# Side-chain replacements at the interface of a nanobody with a Streptomyces monooxygenase

The surface covered by the binder, a nanobody, was formed by helices, strands and connecting loops of an antibiotic biosynthesis monooxygenase from Streptomyces. It combined aromatic and aliphatic side chains with charged residues and accessible backbone. All structures and effects on binding described here were computed, and none has been tested experimentally.

Target sequence: MSTAPAPLPVVDRDDSGVTVLNRWVTAPPEEQRALADAVLAAWSRGEWPAGLLAVHTFVSTSGDTVFGWEQWTGDEALRAFGTAGGAGGVHAGGLGDAERAGRAGLDARIAAAAGGAQGPEPLLCRPHRSSVTGTRDVPTCIVITTFAFEEAAAARAWSDAVCHADATQPEPTPGGISRHFLIGLDGTQVLNYSEWLDEESHRTFLENPAQTPEWRKVEEFTGLTHGPGRRCRPHGGLTAPGGTAA

Starting binder: QVQLVETGGGLVQAGGSLRLSCVASGGTLSTYNMGWFRQAPGKERDFVAGIFSSDDFIYYQDSVKGRFTISRDNAKNTVYLQMNSLKPEDTAVYYCKASTGPFSIRSEANAVWGRGTLVTVSS

Predicted complex (target, then binder):
């Protein structure tokens, strides 16, 4: 049996125009992995949508959360997948039964397999800025966190400032591998996807951030609040047929 | 502006337990990251435990891990610190802090501090 690491998304790939983050809360916690498996199975059952690049799932270390990560080429492809239900935003099309094509069918297949899991409205966002160390270390801890900003301009500027703080500190953050910032469609939410050697490395960063002026500036910024977030482990992924499956 | 009041301090023998409460008034705690800090005589104020506003990231200083538990009750606008297996080294004034820092409970972004409550652990 293979012991290869679970696949991870290439978040900063240049052909990704829009990303969808889905969050489910499982109860009881033992159903977390079953739900993550069901999400991937639901994607595998339908025809692969035009313009979908990859789908990945993550399971929180807390045991109660599953994330789904969809990478799309752009709005048109995502909208085409979503319009089977008609009304609402790109993701919020109407629901149908499990046999429908598109988002409505996918959602029905997941709901049929979800048990008592609760699913929030998804977050749609665009890749914005990344900070990658270039290390060959394999991450075992993925952190998915959101921040809400009072103003869209501040969301972009703050994200840029974090990447600048990474780039200008004298030593890389211990155990930090990458940070990726995506900005929600209305511009006021930031999704931070970061890769860490392990959970301990992330905990140490939170407890002892770098002491540079650049880090103090981003840490002392007053125009944001925390949204949902979790430490996660990679679980699995699917990539477009004929693409880079490895 | 939010105001924070700590209660529950006192004198306790080593091995004992105390529960500290931090009650907010003049605003809600649900949008703040909350932390407990302590200051022993002659020492600087130091981090004890923290809990983030919306995702329940919880972290502890190593010396209290496994003995202390932070929790919050947003309906009561209150944060708790349950302290078990107390040691004389835990003697300090304990402070509650609210802030909005993105990565660290040590951030002073929009920070509010309580007045503190004294915990004395006798041997």
């Amino acid at each position: 049996m293979s012991t290869a690491p679970a696949p991870l998304p290439v978040v900063d790939r240049d052909d990704s125009g829009v990303t969808v983050l889905n969050r489910w809360v499982t109860a009881p916690p033992e159903e977390q992995r079953a739900l993550a498996d069901a999400v991937l199975a639901a994607w595998s059952r339908g025809e692969w949508p035009a313009g979908l690049l990859a789908v990945h799932t993550f399971v929180s270390t807390s045991g109660d959360t599953v994330f789904g990560w969809e990478q799309w080429t752009g709005d048109e492809a995502l909208r085409a997948f979503g319009t089977a239900g008609g009304a609402g935003g790109v993701h919020a099309g109407g629901l149908g039964d499990a046999e429908r094509a598109g988002r409505a069918g996918l959602d029905a297949r997941i709901a049929a397999a979800a048990g008592g899991a609760q699913g929030p409205e998804p977050l749609l966002c665009r890749p914005h800025r990344s900070s990658v160390t270039g290390t060959r270390d394999v991450p075992t801890c993925i952190v998915i966190t959101t921040f809400a900003f009072e103003e869209a301009a501040a969301a972009r500027a703050w994200s840029d400032a974090v990447c600048h703080a990474d780039a200008t500190q004298p030593e890389p953050t211990p155990g930090g591998i990458s940070r990726h910032f995506l900005i929600g469609l209305d511009g006021t939410q930031v999704l931070n996807y970061s890769e860490w050697l392990d959970e301990e490395s992330h905990r140490t960063f939170l407890e002892n951030p770098a002491q540079t002026p650049e880090w103090r500036k981003v840490e002392e910024f007053t125009g944001l609040t925390h949204g949902p977030g979790r430490r996660c482990r990679p679980h699995g992924g699917l990539t477009a047929p004929g693409g880079t499956a490895a | 502006q939010v105001q924070l009041v700590e209660t529950g301090g006192g004198l306790v023998q080593a091995g004992g337990s105390l529960r500290l409460s931090c009650v907010a008034s003049g605003g809600t705690l649900s949008t703040y990251n909350m932390g407990w800090f302590r200051q022993a005589p002659g020492k600087e104020r130091d981090f004890v435990a923290g809990i983030f506003s919306s995702d329940d990231f919880i972290y502890y200083q190593d010396s209290v891990k496994g003995r202390f538990t932070i929790s919050r009750d947003n309906a009561k606008n209150t944060v708790y610190l349950q302290m078990n297996s107390l040691k004389p080294e835990d003697t300090a004034v304990y402070y509650c802090k609210a802030s909005t820092g993105p990565f660290s409970i040590r951030s002073e972004a929009n920070a509010v501090w309580g007045r503190g409550t004294l915990v004395t652990v006798s041997s």

Residues are numbered sequentially along each chain, without an antibody numbering scheme. Each mutant was compared with the reference, the best design up to that point, beginning with the starting binder.

## 1. F103N

Replacement F103N, in CDR3, greatly loosened the binder's predicted hold on the target. The phenylalanine had lain among target F147, W158, V162, F205, W215 and E219, whereas the mutant could not be placed reliably. A small polar amide was probably a poor substitute for a ring in this largely hydrophobic pocket.

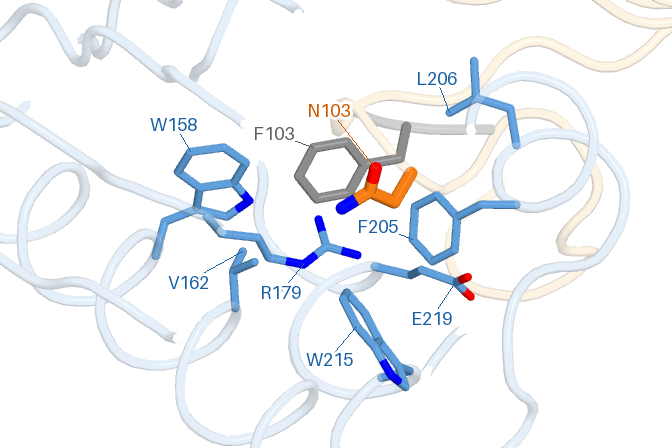
F103N near target W158, F205 and W215, with the old side chain in gray, the new one in orange and target residues in blue. Each close-up shows one of several predicted models, with close polar atoms joined by dashes; the text counts only contacts that most of the models share.

## 2. S104A

In CDR3, S104A shifted predicted binding sharply for the worse. Alanine kept the contacts with target P209 and E219 but lacked the hydroxyl that had bonded to the L206 backbone. Although binder I105 gained a backbone bond to L206, binder residues 108–110 lost hydrogen bonds, suggesting that the serine helped position the loop.

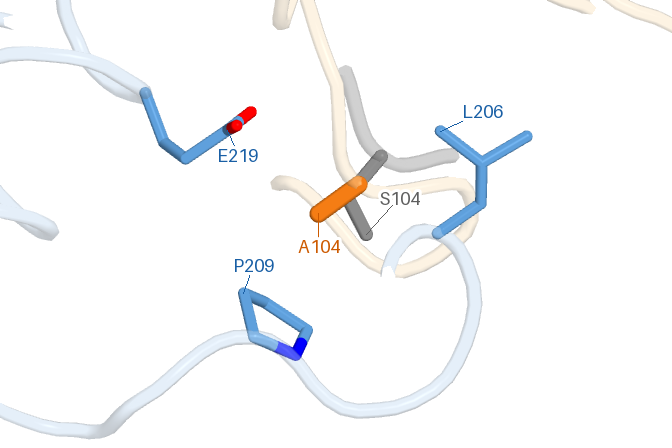
S104A beside target L206, P209 and E219.

## 3. D55L/S107D

Against D55L/S107D, the reference held a large advantage in predicted binding. In CDR2, leucine extended the contact with target G229 to T145 and R230. In CDR3, aspartate gave up the serine's hydrogen bond to the target E219 backbone and brought a negative charge near that glutamate. Repulsion was a plausible cause, but neither replacement was examined alone.

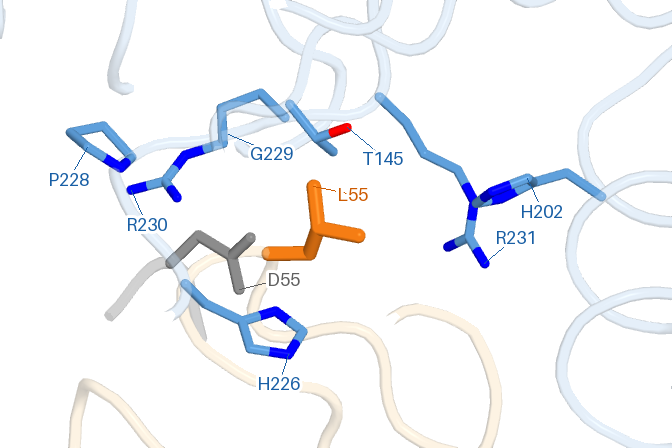
D55L near target T145, G229 and R230.

## 4. E108F

The prediction for E108F, in CDR3, was far worse. The glutamate had bonded to target E220 through its own backbone, and the mutant yielded no dependable model of the complex. That backbone contact did not explain why the side chain mattered so much.

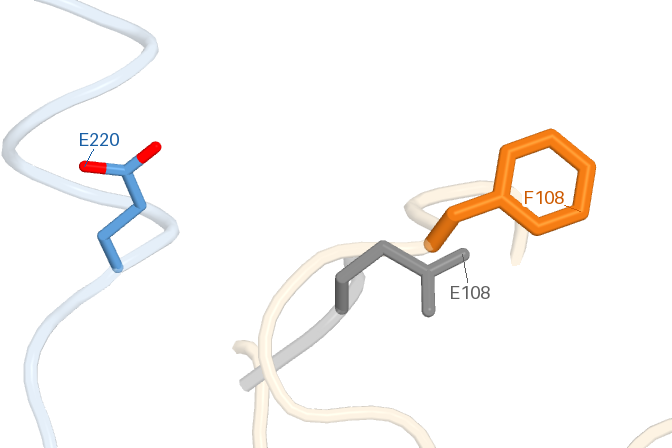
E108F beside target E220.

## 5. P102S

Swapping in P102S left a weaker predicted binder. This CDR3 proline had rested against target F147, W158, E219 and L224. Serine formed hydrogen bonds to W158 and the V218 backbone but lost F147 and L224, while binder E108 and A109 lost their bonds to target E220. The new polar contacts apparently could not make up for proline's nonpolar surface and rigidity.

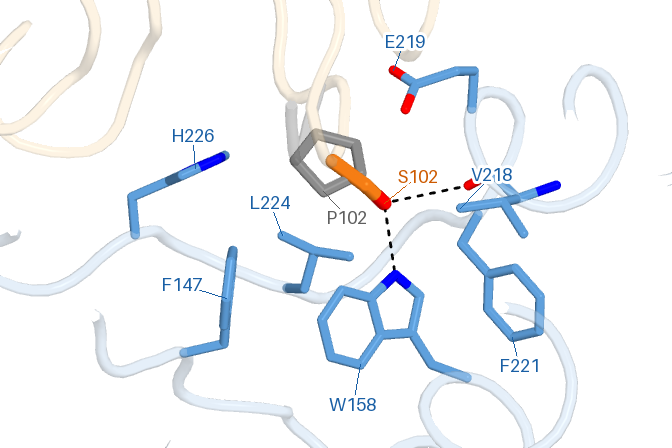
P102S among target F147, W158, V218 and L224.

## 6. E108D

With E108D, the modelled hold on the target was looser. Aspartate preserved the charge but was shorter by a methylene, and the backbone bond to target E220 disappeared. Since phenylalanine had also fared poorly, glutamate may have supported the local loop shape in a way that neither alternative could.

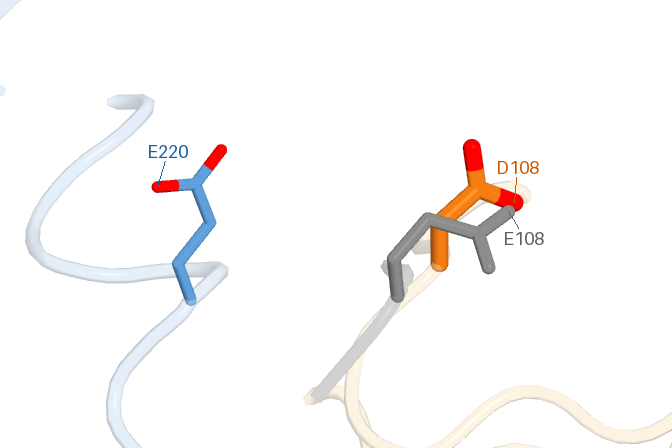
E108D beside target E220.

## 7. S54D/P102I

Introducing S54D/P102I had a strongly unfavorable effect on predicted binding. In CDR2, aspartate traded the serine's contacts with target G227 for P228 and the G229 backbone. Isoleucine still touched target F147, W158 and L224 but lost proline's backbone bond to H226, and binder S107 no longer bonded to target E219. The loss could not be assigned to either replacement.

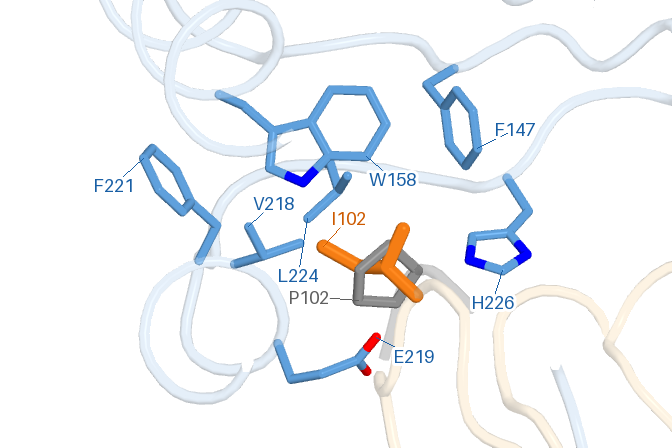
P102I among target F147, W158, L224 and H226.

## 8. F57W

F57W, in CDR2, roughly tied with the reference in predicted binding, and was not retained. Tryptophan kept the phenylalanine's contacts with target H202, G229, R230 and R231 and also reached V143 and L206. The site evidently had room for a larger ring without rewarding it.

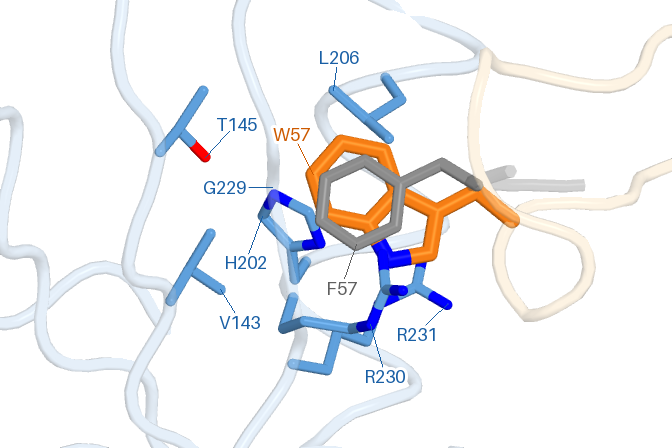
F57W among target V143, H202, L206, R230 and R231.

## 9. F57D/P102I

F57D/P102I was predicted to be worse than the reference. Aspartate exchanged the ring's broad contact for a salt bridge with target R231. Isoleucine again occupied the proline's site, and binder S107 again lost its bond to target E219. Both mutants containing P102I thus fared poorly, although its own contribution was never isolated.

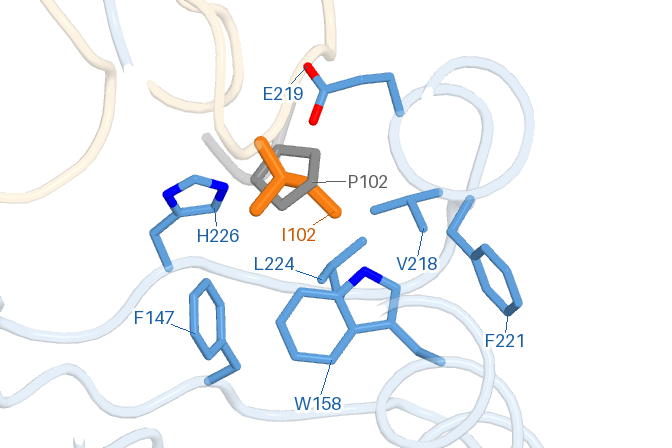
P102I near target F147, W158, E219 and H226.

## 10. L29I

Swapping in L29I gave a stronger predicted binder, which became the reference. Neither side chain at this CDR1 position made lasting contact with the target. Elsewhere, binder D56 gained a hydrogen bond to the target S62 backbone, and binder T100 replaced P102 in bonding to target H226. The branched isoleucine may have adjusted neighboring loops, but no direct contact explained the gain.

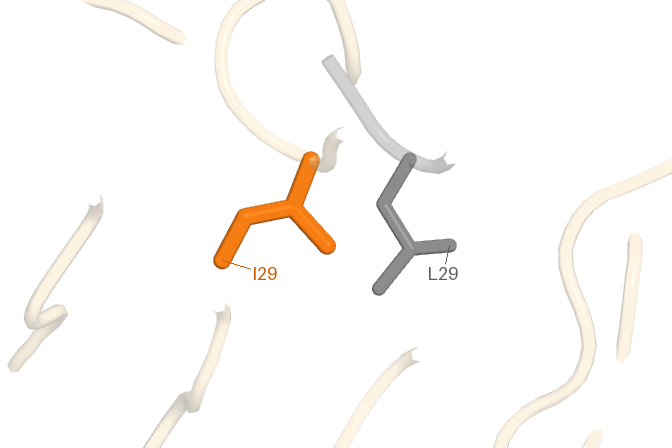
L29I, with no target residue close enough to be drawn.

## 11. F57Y

F57Y loosened the predicted hold relative to the L29I reference. There, phenylalanine lay against target V143, T145, H202, L206, R230 and R231; tyrosine retained only L206 and R231, and binder D56 lost a backbone bond to R231. Since the larger tryptophan had been tolerated, the polar hydroxyl at the ring's tip was a likelier obstacle than overall size.

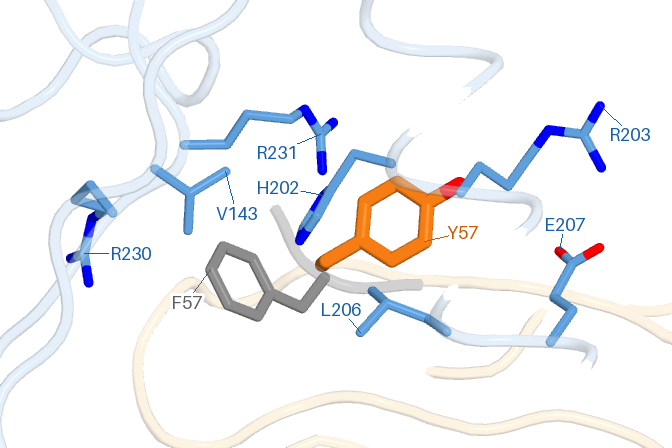
F57Y near target V143, H202, L206 and R231.

## 12. F103M

Placed in the reference, F103M shifted predicted binding very unfavorably. The ring had contacted target W158, V162, F205, W215 and E219, and with methionine no reliable bound arrangement emerged. Taken with F103N, this suggested that the pocket needed a flat, rigid aromatic group, and that hydrophobicity alone was insufficient.

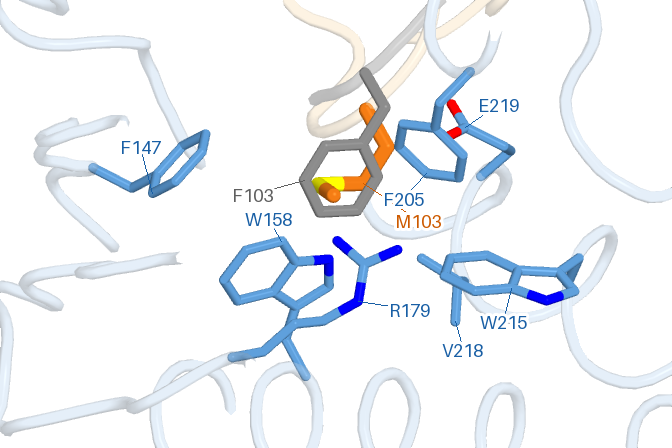
F103M among target W158, F205, W215 and E219.

## 13. Y59I/R106S

Y59I/R106S had the advantage in predicted binding and joined L29I in the reference. In CDR2, isoleucine preserved the tyrosine's contacts with target L206 and E207. In CDR3, serine relinquished the arginine's bond to the E207 backbone and its contact with P209. Binder F103 gained contact with target V218, and S104 settled against E219. Smaller side chains may have let the loops seat better, though the separate contributions were unresolved.

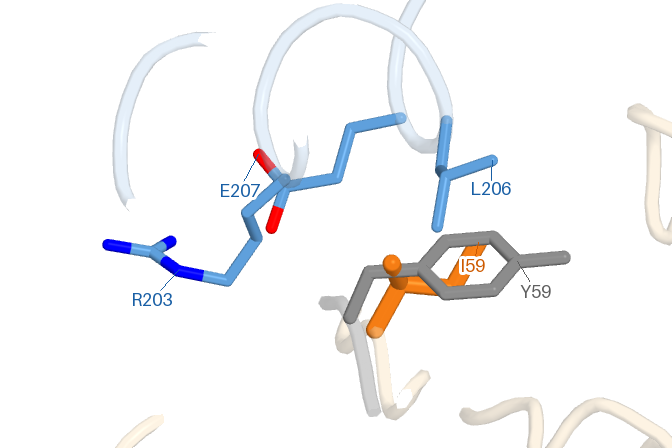
Y59I beside target R203, L206 and E207.

## 14. S53W

The prediction for S53W, in CDR2, was better, and this replacement was also carried forward. Serine had touched only target H226. Tryptophan kept that contact, reached T145 and F147, and donated a hydrogen bond to the G227 backbone. The indole probably covered strand surface that the small serine had left unused.

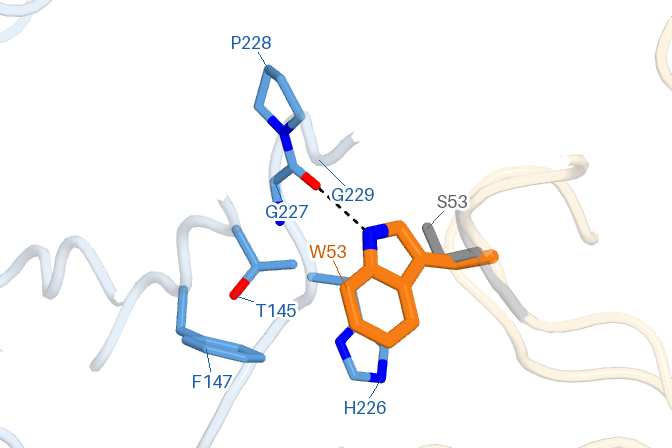
S53W near target T145, F147, H226 and G227.

## 15. F57Y

Swapped into the reference now containing W53, F57Y left a much weaker predicted binder. Tyrosine formed hydrogen bonds to target R203 and E207 and stayed against L206, but lost V143, T145, H202, R230 and R231. Binder W53 and S54 also lost their bonds to the target backbone. As before, the hydroxyl seemed to displace the ring, and finding polar partners did not compensate.

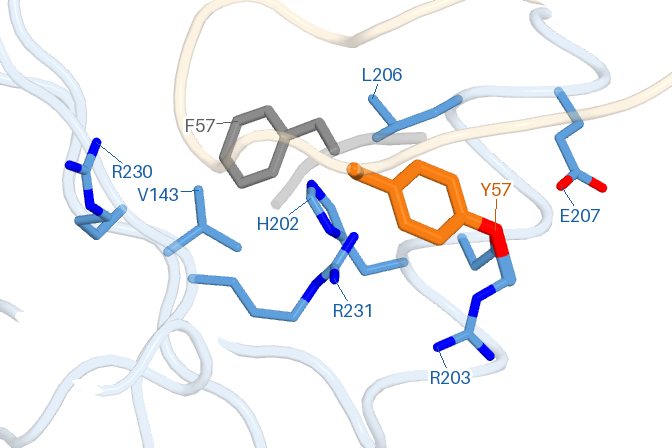
F57Y near target H202, R203, L206, E207 and R231.

## What the target favored

The best design carried L29I/S53W/Y59I/R106S. Its interface was modelled with confidence, and its predicted binding was far better than that of the starting binder.

Final binder: QVQLVETGGGLVQAGGSLRLSCVASGGTISTYNMGWFRQAPGKERDFVAGIFWSDDFIIYQDSVKGRFTISRDNAKNTVYLQMNSLKPEDTAVYYCKASTGPFSISSEANAVWGRGTLVTVSS

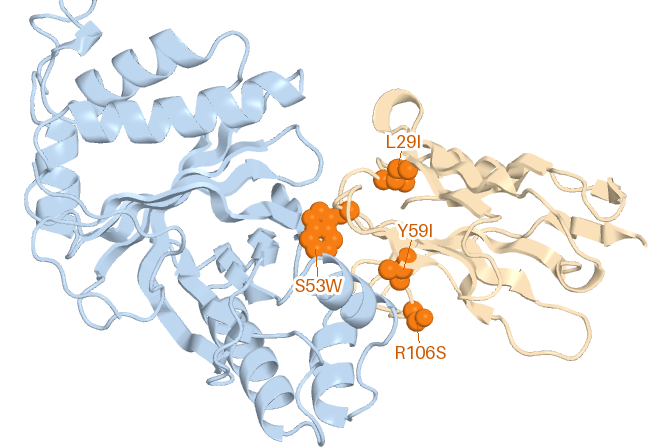
The final complex, with the target in pale blue, the binder in pale orange and side chains that differ from the start as orange spheres.

In CDR3, the predictions favored phenylalanine at binder position 103, in the pocket lined by target W158, V162, F205 and W215, with proline beside it at 102. They preferred serine to alanine at 104 and retained glutamate at 108, within a stretch that hydrogen-bonded to target E219, E220 and T222. In CDR2, they favored tryptophan at 53, against target T145, F147 and H226, and phenylalanine or tryptophan at 57. Isoleucine at 29 helped indirectly, while isoleucine at 59 and serine at 106 were supported only as a pair.

The predictions argued against asparagine or methionine at binder position 103, tyrosine at 57, aspartate or phenylalanine at 108 and, less certainly, a negative charge at 107 near target E219. At 57 and 102, new hydrogen bonds did not repay the loss of well-fitted nonpolar contact.